# Tuning a nanobody against a Chryseobacterium immunity protein

The nanobody covers a surface made mostly of strands on immunity protein 22 of a Chryseobacterium polymorphic toxin system. Segments from both ends of the target chain meet here, offering hydrophobic side chains and accessible backbone, with charged residues nearby.

Target sequence: MIFHSKRKFKLWAYTVSHNSLLLRSYLQFPDEEGYSNETSYNIDMEFLFVEYIEVKSALDSISISIMEKEELSVDLKEKFDSFRGKIFEILSGKKKYYIIADSLIIGRNKWVREDRVFNHDLNLHHDEILVSIPH

Starting nanobody: EVQLVESGGGLVQPGRSLTLSCAASGFTVEDDYMGWYRQAPGKQRELVAAIYKKYANYADSVKGRFTISRDNAKNSIYLQMNSLRPEDTALYYCARRDFNENGDPKLYWGQGTQVTVSS

Predicted starting complex, target first:
């Protein structure tokens, strides 16, 4: 397992430029119920060169792993046989979801209106990198 | 009890090499995301290198000079630092991603090991 969070993540943005996908757990403002220092920032999951997307639009409590093809059931091996990227398995509740992509960055930041995927603002830098999986 | 113990830091001349070691206990490094972070005086802590399964990643500033590796038998990770520069001077932390009791993701690291690159 490379990442776990009890926060809610939403399918936030996709762009055809570099086939980039953003899943975001959006920050809370101080006047919101449940606000704390731990919720004062976004958690952004940025997938690059995405080949396959199988997620709900909103995911509660996630765990993420990279699956090797040997670890897959026969059905999943056949389903994913044509893809070249890494197989990211996302466990949310009792359900499993999949994204196939070349790389993943998970970072935290305090951007209210910006992101590195939809806004294409490459000058934006996360305050902290939690996970970095290379191409 | 989870522990991370860094070692191998020291004072070295520019162009020389060092190997940092991190011995882990209370968990298995083989199936976990592990990394090296560094913090120079007056700067924020930054990711230097990370390893998960067969995948390794590096900060642009260290690509080609530093190599992260894992020894599952010793439950340890290493950072081989070659062609050291004065800019590599920092406190180096072995890091594991962990969760607080509320399940929020946090980085956990030990006390760090000092690397000083100076003539």
């Amino acid at each position: 397992m490379i990442f776990h969070s009890k926060r809610k993540f939403k399918l936030w943005a996709y762009t055809v430029s570099h086939n980039s996908l953003l899943l975001r757990s959006y920050l809370q403002f101080p006047d919101e119920e449940g606000y704390s220092n731990e919720t004062s920032y976004n958690i952004d999951m940025e997938f690059l060169f995405v080949e396959y997307i199988e997620v709900k639009s909103a995911l509660d409590s996630i765990s993420i792993s990279i699956m090797e093809k040997e670890e897959l059931s026969v059905d999943l091996k056949e389903k994913f046989d044509s893809f070249r990227g890494k197989i990211f398995e996302i466990l949310s509740g009792k359900k499993k979801y999949y994204i196939i992509a070349d790389s993943l960055i998970i970072g935290r930041n305090k951007w209210v209106r910006e992101d590195r995927v939809f806004n294409h603002d490459l000058n934006l830098h996360h305050d902290e990198i939690l996970v970095s999986i290379p191409h | 009890e989870v522990q991370l113990v860094e070692s191998g830091g020291g004072l070295v001349q520019p162009g020389r090499s060092l190997t940092l070691s991190c011995a882990a206990s209370g968990f298995t490094v083989e199936d976990d995301y592990m990394g090296w972070y560094r913090q120079a005086p007056g700067k924020q802590r930054e990711l230097v290198a990370a390893i998960y399964k067969k995948y390794a990643n590096y900060a642009d500033s260290v690509k080609g000079r530093f190599t992260i590796s894992r020894d599952n038998a010793k439950n340890s990770i290493y950072l081989q630092m070659n062609s050291l520069r004065p800019e590599d001077t920092a406190l180096y932390y072995c890091a594991r991603r962990d969760f607080n009791e509320n399940g929020d993701p946090k980085l956990y690291w030990g006390q760090g090991t000092q690397v000083t690159v100076s003539s």

Initially, CDR1 and CDR2 sit against target M1, I2, I66 and the stretch around S132, while CDR3 reaches along target I2 to K6 and over to E38. Every structure and binding outcome described here is computed, and none has been measured.

## Variant 1: N57→H

Binder N57 in CDR2 hydrogen-bonds to target S132 and rests against S132 and P134. Histidine is disfavored by the calculation, so the starting design stays. No reliable binding pose emerges, which leaves the cause open.

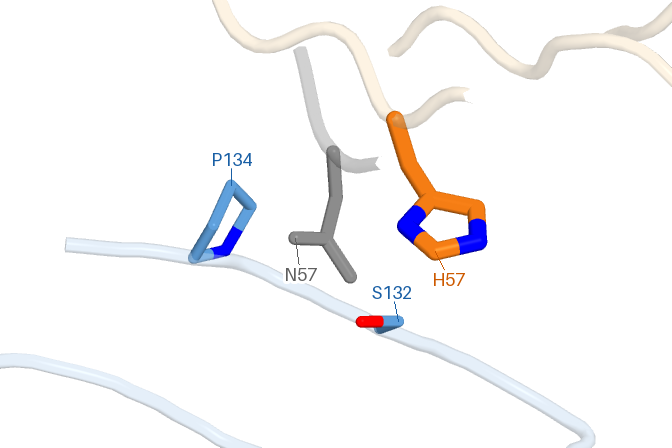
N57→H near target S132 and P134, with the old side chain gray, the new one orange and target residues blue. Throughout, dashed lines are the polar contacts of just the one model drawn; only those that persist from model to model count as bonds in the text.

## Variant 2: D104→I

In CDR3, D104 lies against target E38, acid beside acid. The edit is predicted to be advantageous and is carried forward.

I104 packs against target E38 and R108, and the loop resettles. Binder F99, N100 and E101 gain hydrogen bonds to target H4, E38 and S5 respectively, although binder Y33 leaves target I2. Removing the charge repulsion probably lets CDR3 seat more closely.

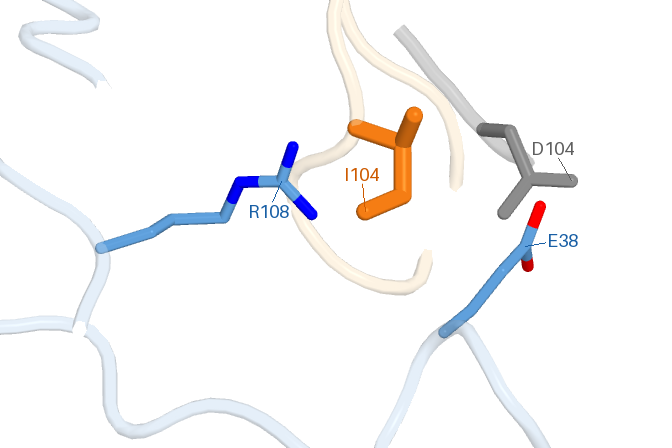
D104→I beside target E38 and R108, with the old binder laid onto the new pose.

## Variant 3: E101→Q + P105→H

CDR3 residue E101 makes backbone hydrogen bonds with target S5 and K6, while binder P105 rests on target L130. This pair is predicted to be severely damaging and is dropped. The binder cannot be placed with confidence. Losing a charge or the proline's rigidity could be responsible, but the two are not separated.

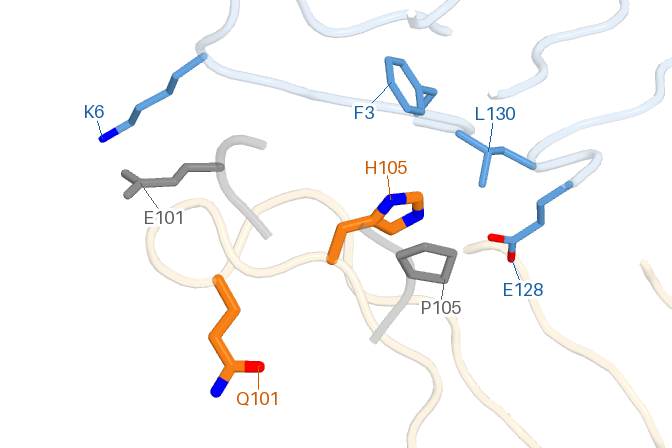
E101→Q + P105→H laid onto the earlier pose, with target F3, K6, E128 and L130.

## Variant 4: E101→D + L107→N

Besides its backbone bonds, E101 leans on target K6. L107, further along CDR3, now has no lasting contact. The calculation strongly favors the pair, making this the best design so far.

D101 keeps the backbone bonds and adds a salt bridge to target K6, suggesting that the shorter acid positions its charge better. N107 finds no steady partner, though it may contribute indirectly.

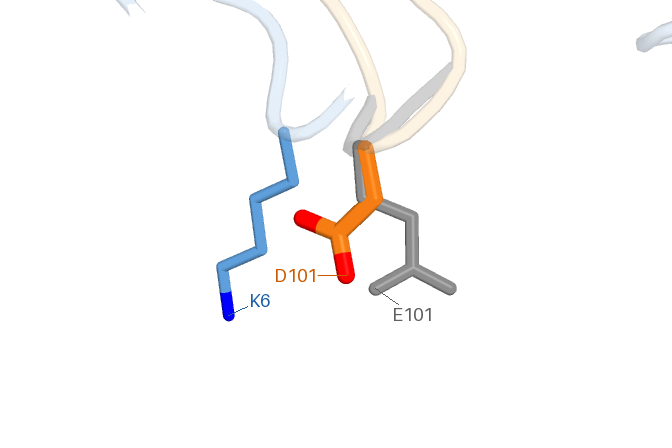
E101→D next to target K6.

## Variant 5: N57→W + N102→Y

Binder N57 touches target S132 and P134, and N102 in CDR3 hydrogen-bonds to target E38. Together the edits are expected to reduce affinity sharply, and neither is kept.

W57 lies on target I133 and P134, and Y102 on target R7, E38 and T39. Meanwhile, target E68 loses its salt bridge to binder K54 and its hydrogen bond to binder Y55. The bulky tryptophan may be displacing CDR2.

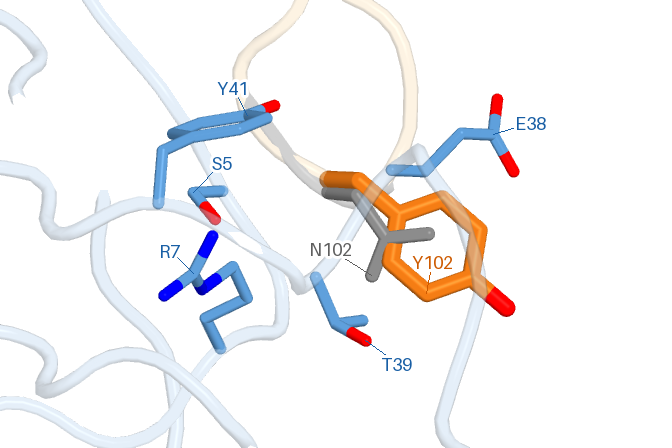
N102→Y among target S5, R7, E38, T39 and Y41.

## Variant 6: D31→S + N100→D

D31 in CDR1 pairs backbone to backbone with target M1 and sits near the like-charged target E71. N100 in CDR3 hydrogen-bonds to target E38. The calculation disfavors the combination.

S31 preserves the backbone bond, but both D100 and binder N102 lack the former hydrogen bonds to target E38. Placing an acid near that glutamate is the likely cost.

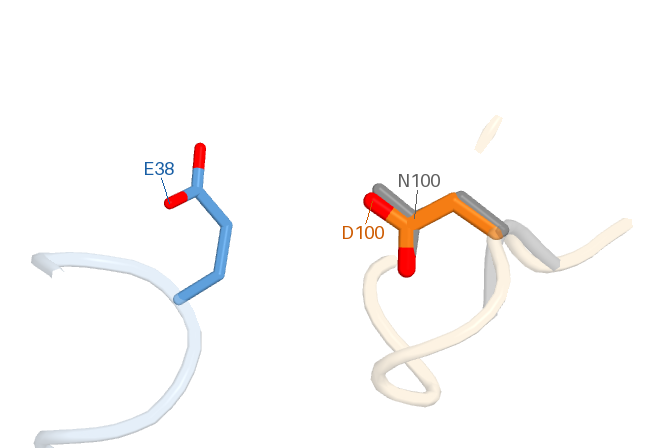
N100→D near target E38.

## Variant 7: N102→F

Binder N102 both touches and hydrogen-bonds to target E38. Phenylalanine is predicted to be tolerated, with no clear gain, so asparagine stays.

The ring spreads over target R7, E38 and T39, and this packing may offset the lost bond. Since tyrosine made similar contacts, suspicion in variant 5 leans toward W57.

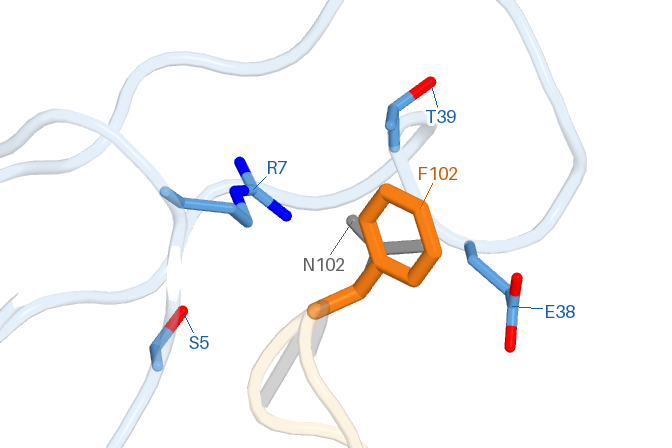
N102→F with target S5, R7, E38 and T39.

## Variant 8: N100→D

Here N100, a hydrogen-bond partner of target E38, changes alone. The edit is expected to reduce affinity and is discarded.

D100 only grazes target H4 and S5, and binder N102 again loses its bond to target E38. Asparagine can donate a hydrogen bond to a carboxylate, whereas aspartate repels one, which could also account for variant 6.

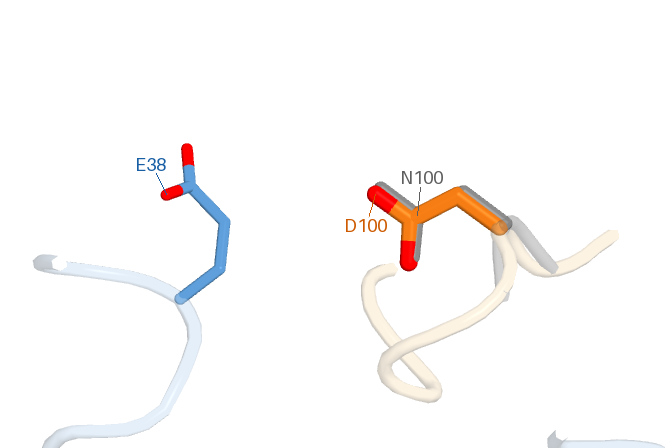
N100→D shown with target E38.

## Variant 9: Y52→R + N102→D

Y52 in CDR2 covers target M1, I2 and I66 and bonds to the I66 backbone, while binder N102 engages target E38. The pair is strongly disfavored by the calculation. There is no dependable pose to inspect, but a charge on a hydrophobic patch and an acid facing a glutamate are both plausible liabilities.

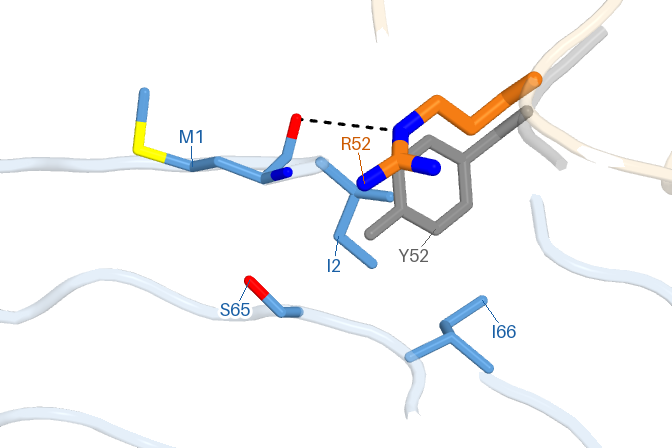
Y52→R near target M1, I2, S65 and I66.

## Variant 10: D31→T + R97→I

Binder D31 still sits near target E71, and R97 in CDR3 hydrogen-bonds to the backbone of target L130. These edits are expected to enhance affinity greatly, and both join the best design so far.

T31 retains the backbone bond to target M1 without the like-charge pairing. I97 has no persistent target contact, yet binder F99 gains packing on target V131, as does binder I104 on target R108. Charge relief and a better-seated CDR3 may both help, and neither edit can take sole credit.

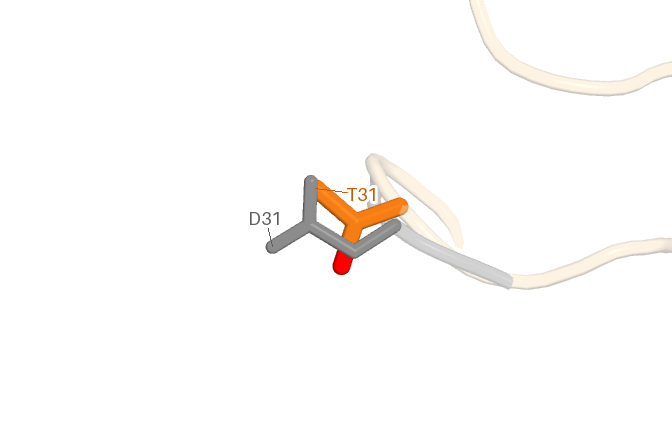
D31→T, with no target residue close enough to draw.

## Variant 11: D101→W

Binder D101 forms a salt bridge with target K6 and backbone bonds with target S5 and K6. Tryptophan is predicted to be damaging, so aspartate remains. W101 keeps the backbone bonds and packing, which points to the missing salt bridge as the cost.

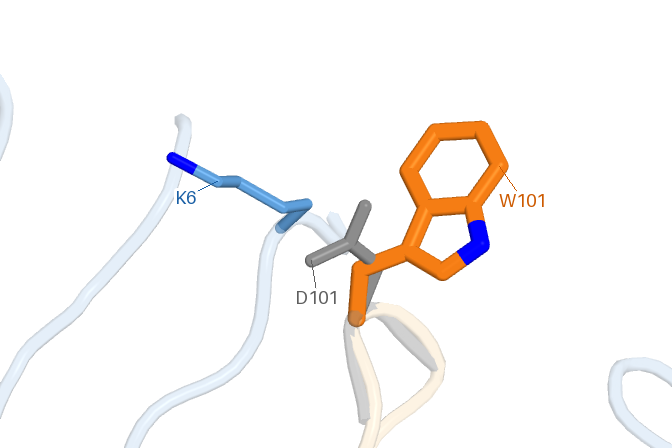
D101→W beside target K6.

## Variant 12: K54→E + F99→W

K54 in CDR2 forms a salt bridge with target E68. F99 in CDR3 nestles against target F3, L130 and V131, with a backbone bond to H4. The calculation disfavors this variant.

E54 has no steady partner. W99 keeps the hydrophobic contacts but bonds to the target I2 backbone instead of H4, and binder Y33 loses its bond to target S132. Charge reversal is an obvious suspect, though the larger ring may contribute.

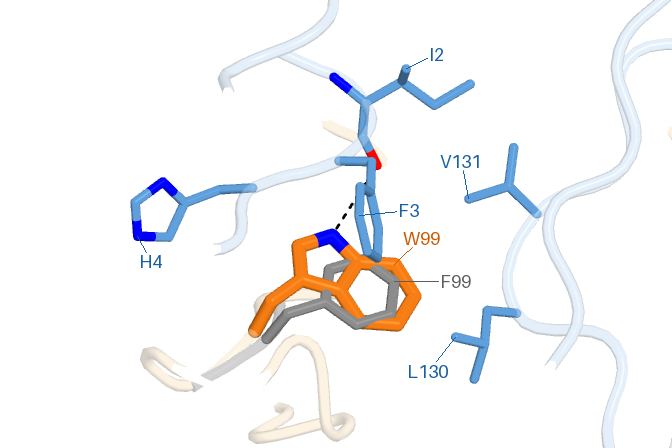
F99→W among target I2, F3, H4, L130 and V131.

## Variant 13: D98→E + P105→V

Within CDR3, D98 hydrogen-bonds to target H4 and P105 sits on target L130. Reduced affinity is expected, and the edits are left behind.

E98 disengages, and V105 merely brushes target E128 and L130. Binder T31, Y33 and F99 also lose hydrogen bonds, suggesting that a change in loop shape spreads across the interface.

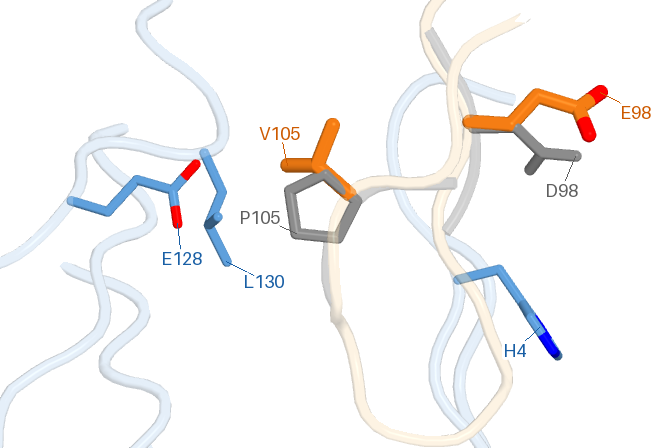
D98→E + P105→V with target H4, E128 and L130.

## Variant 14: T31→G + Y52→F

Binder T31 bonds to target M1 through its backbone, while Y52 combines ring packing with a bond to the target I66 backbone. The pair is predicted to be tolerated, and the best design so far is unchanged.

G31 keeps its backbone bond, and F52 still covers target M1, I2 and I66. The ring seems to matter more than the hydroxyl, although the edits could be offsetting each other.

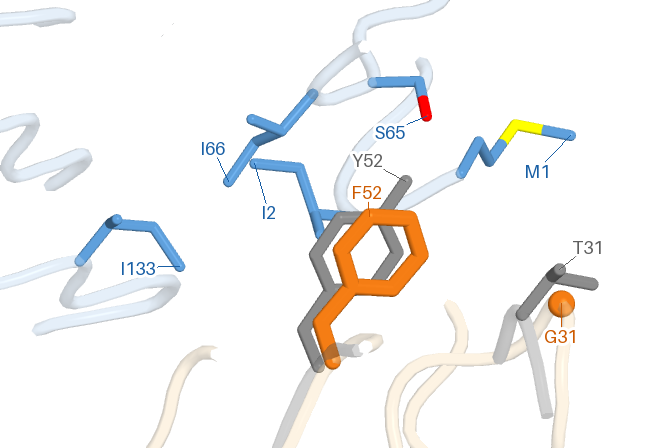
T31→G + Y52→F near target M1, I2, S65, I66 and I133.

## Variant 15: N57→M

Binder N57 rests against target S132 and P134. Methionine is predicted to be damaging and is not kept.

M57 touches only target S132, and CDR1 loses its hydrogen bonds to target M1 and S132. Every replacement tried here is larger than asparagine, so space may be limited.

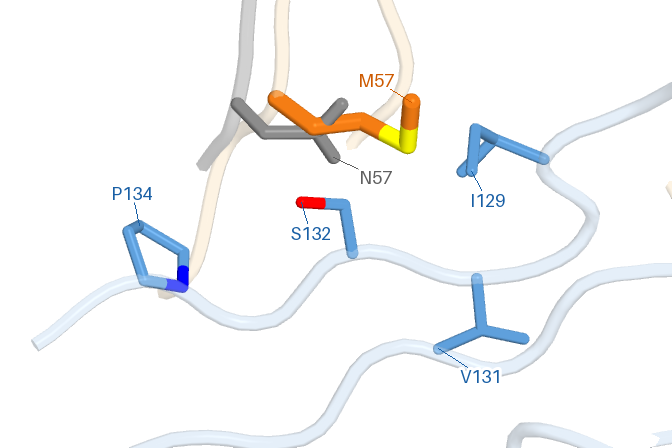
N57→M with target I129, V131, S132 and P134.

## Variant 16: G103→T + I104→H

G103 in CDR3 skims target F3, H4, S5, I43 and L130, and binder I104 lies on target E38 and R108. A large loss of affinity is predicted. No trustworthy pose is found. Threonine may not fit where glycine did, or histidine may substitute poorly for isoleucine.

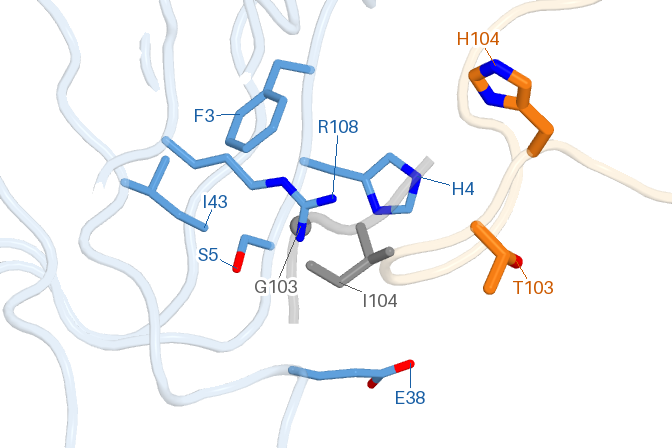
G103→T + I104→H laid onto the earlier pose, with target F3, H4, S5, E38, I43 and R108.

## Variant 17: Y52→E + F99→Y

Both binder rings occupy hydrophobic sites: Y52 on target M1, I2 and I66, and F99 on target F3, L130 and V131. The calculation strongly disfavors the pair.

E52 bonds to the target M1 backbone but leaves I66. Y99 bonds to the backbone of target I2 and L130 while giving up packing on L130 and V131. Binder Y33 and Y55 lose hydrogen bonds too. The new polar contacts apparently cannot repay these losses.

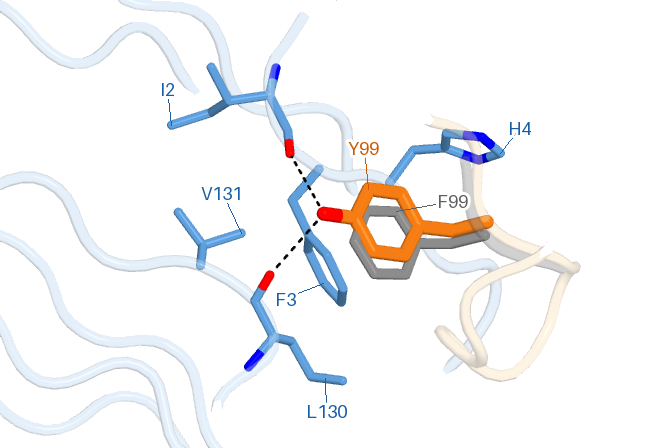
F99→Y near target I2, F3, H4, L130 and V131.

## What this target wants from a binder

The overall best is variant 10, carrying D31→T + R97→I + E101→D + D104→I + L107→N. It is strongly favored over the start by the calculation, and its interface is predicted with confidence.

Final nanobody: EVQLVESGGGLVQPGRSLTLSCAASGFTVETDYMGWYRQAPGKQRELVAAIYKKYANYADSVKGRFTISRDNAKNSIYLQMNSLRPEDTALYYCARIDFNDNGIPKNYWGQGTQVTVSS

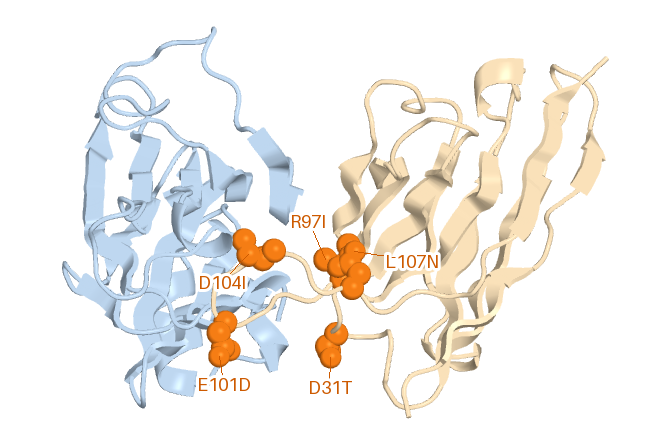
The final complex, with the target pale blue, the binder pale orange and side chains that differ from the start as orange spheres.

The predictions favor aromatic rings on the hydrophobic patches: tyrosine or phenylalanine at binder position 52 over target M1, I2 and I66, and phenylalanine at 99 over target F3, L130 and V131. Binder Y33 and Y55 extend this packing.

Around these patches, the favored design matches charges, pairing binder K53, K54 and D101 with target E71, E68 and K6. Near target E38, the predictions prefer neutral residues: asparagine at binder 100, asparagine or phenylalanine at 102, and isoleucine at 104. Binder position 31 works through its backbone, and a small neutral residue appears sufficient.

The calculations argue against acids facing target glutamates, charges at binder 52 and larger residues at 57. They also favor keeping binder D98, G103 and P105, although those were only changed alongside other edits.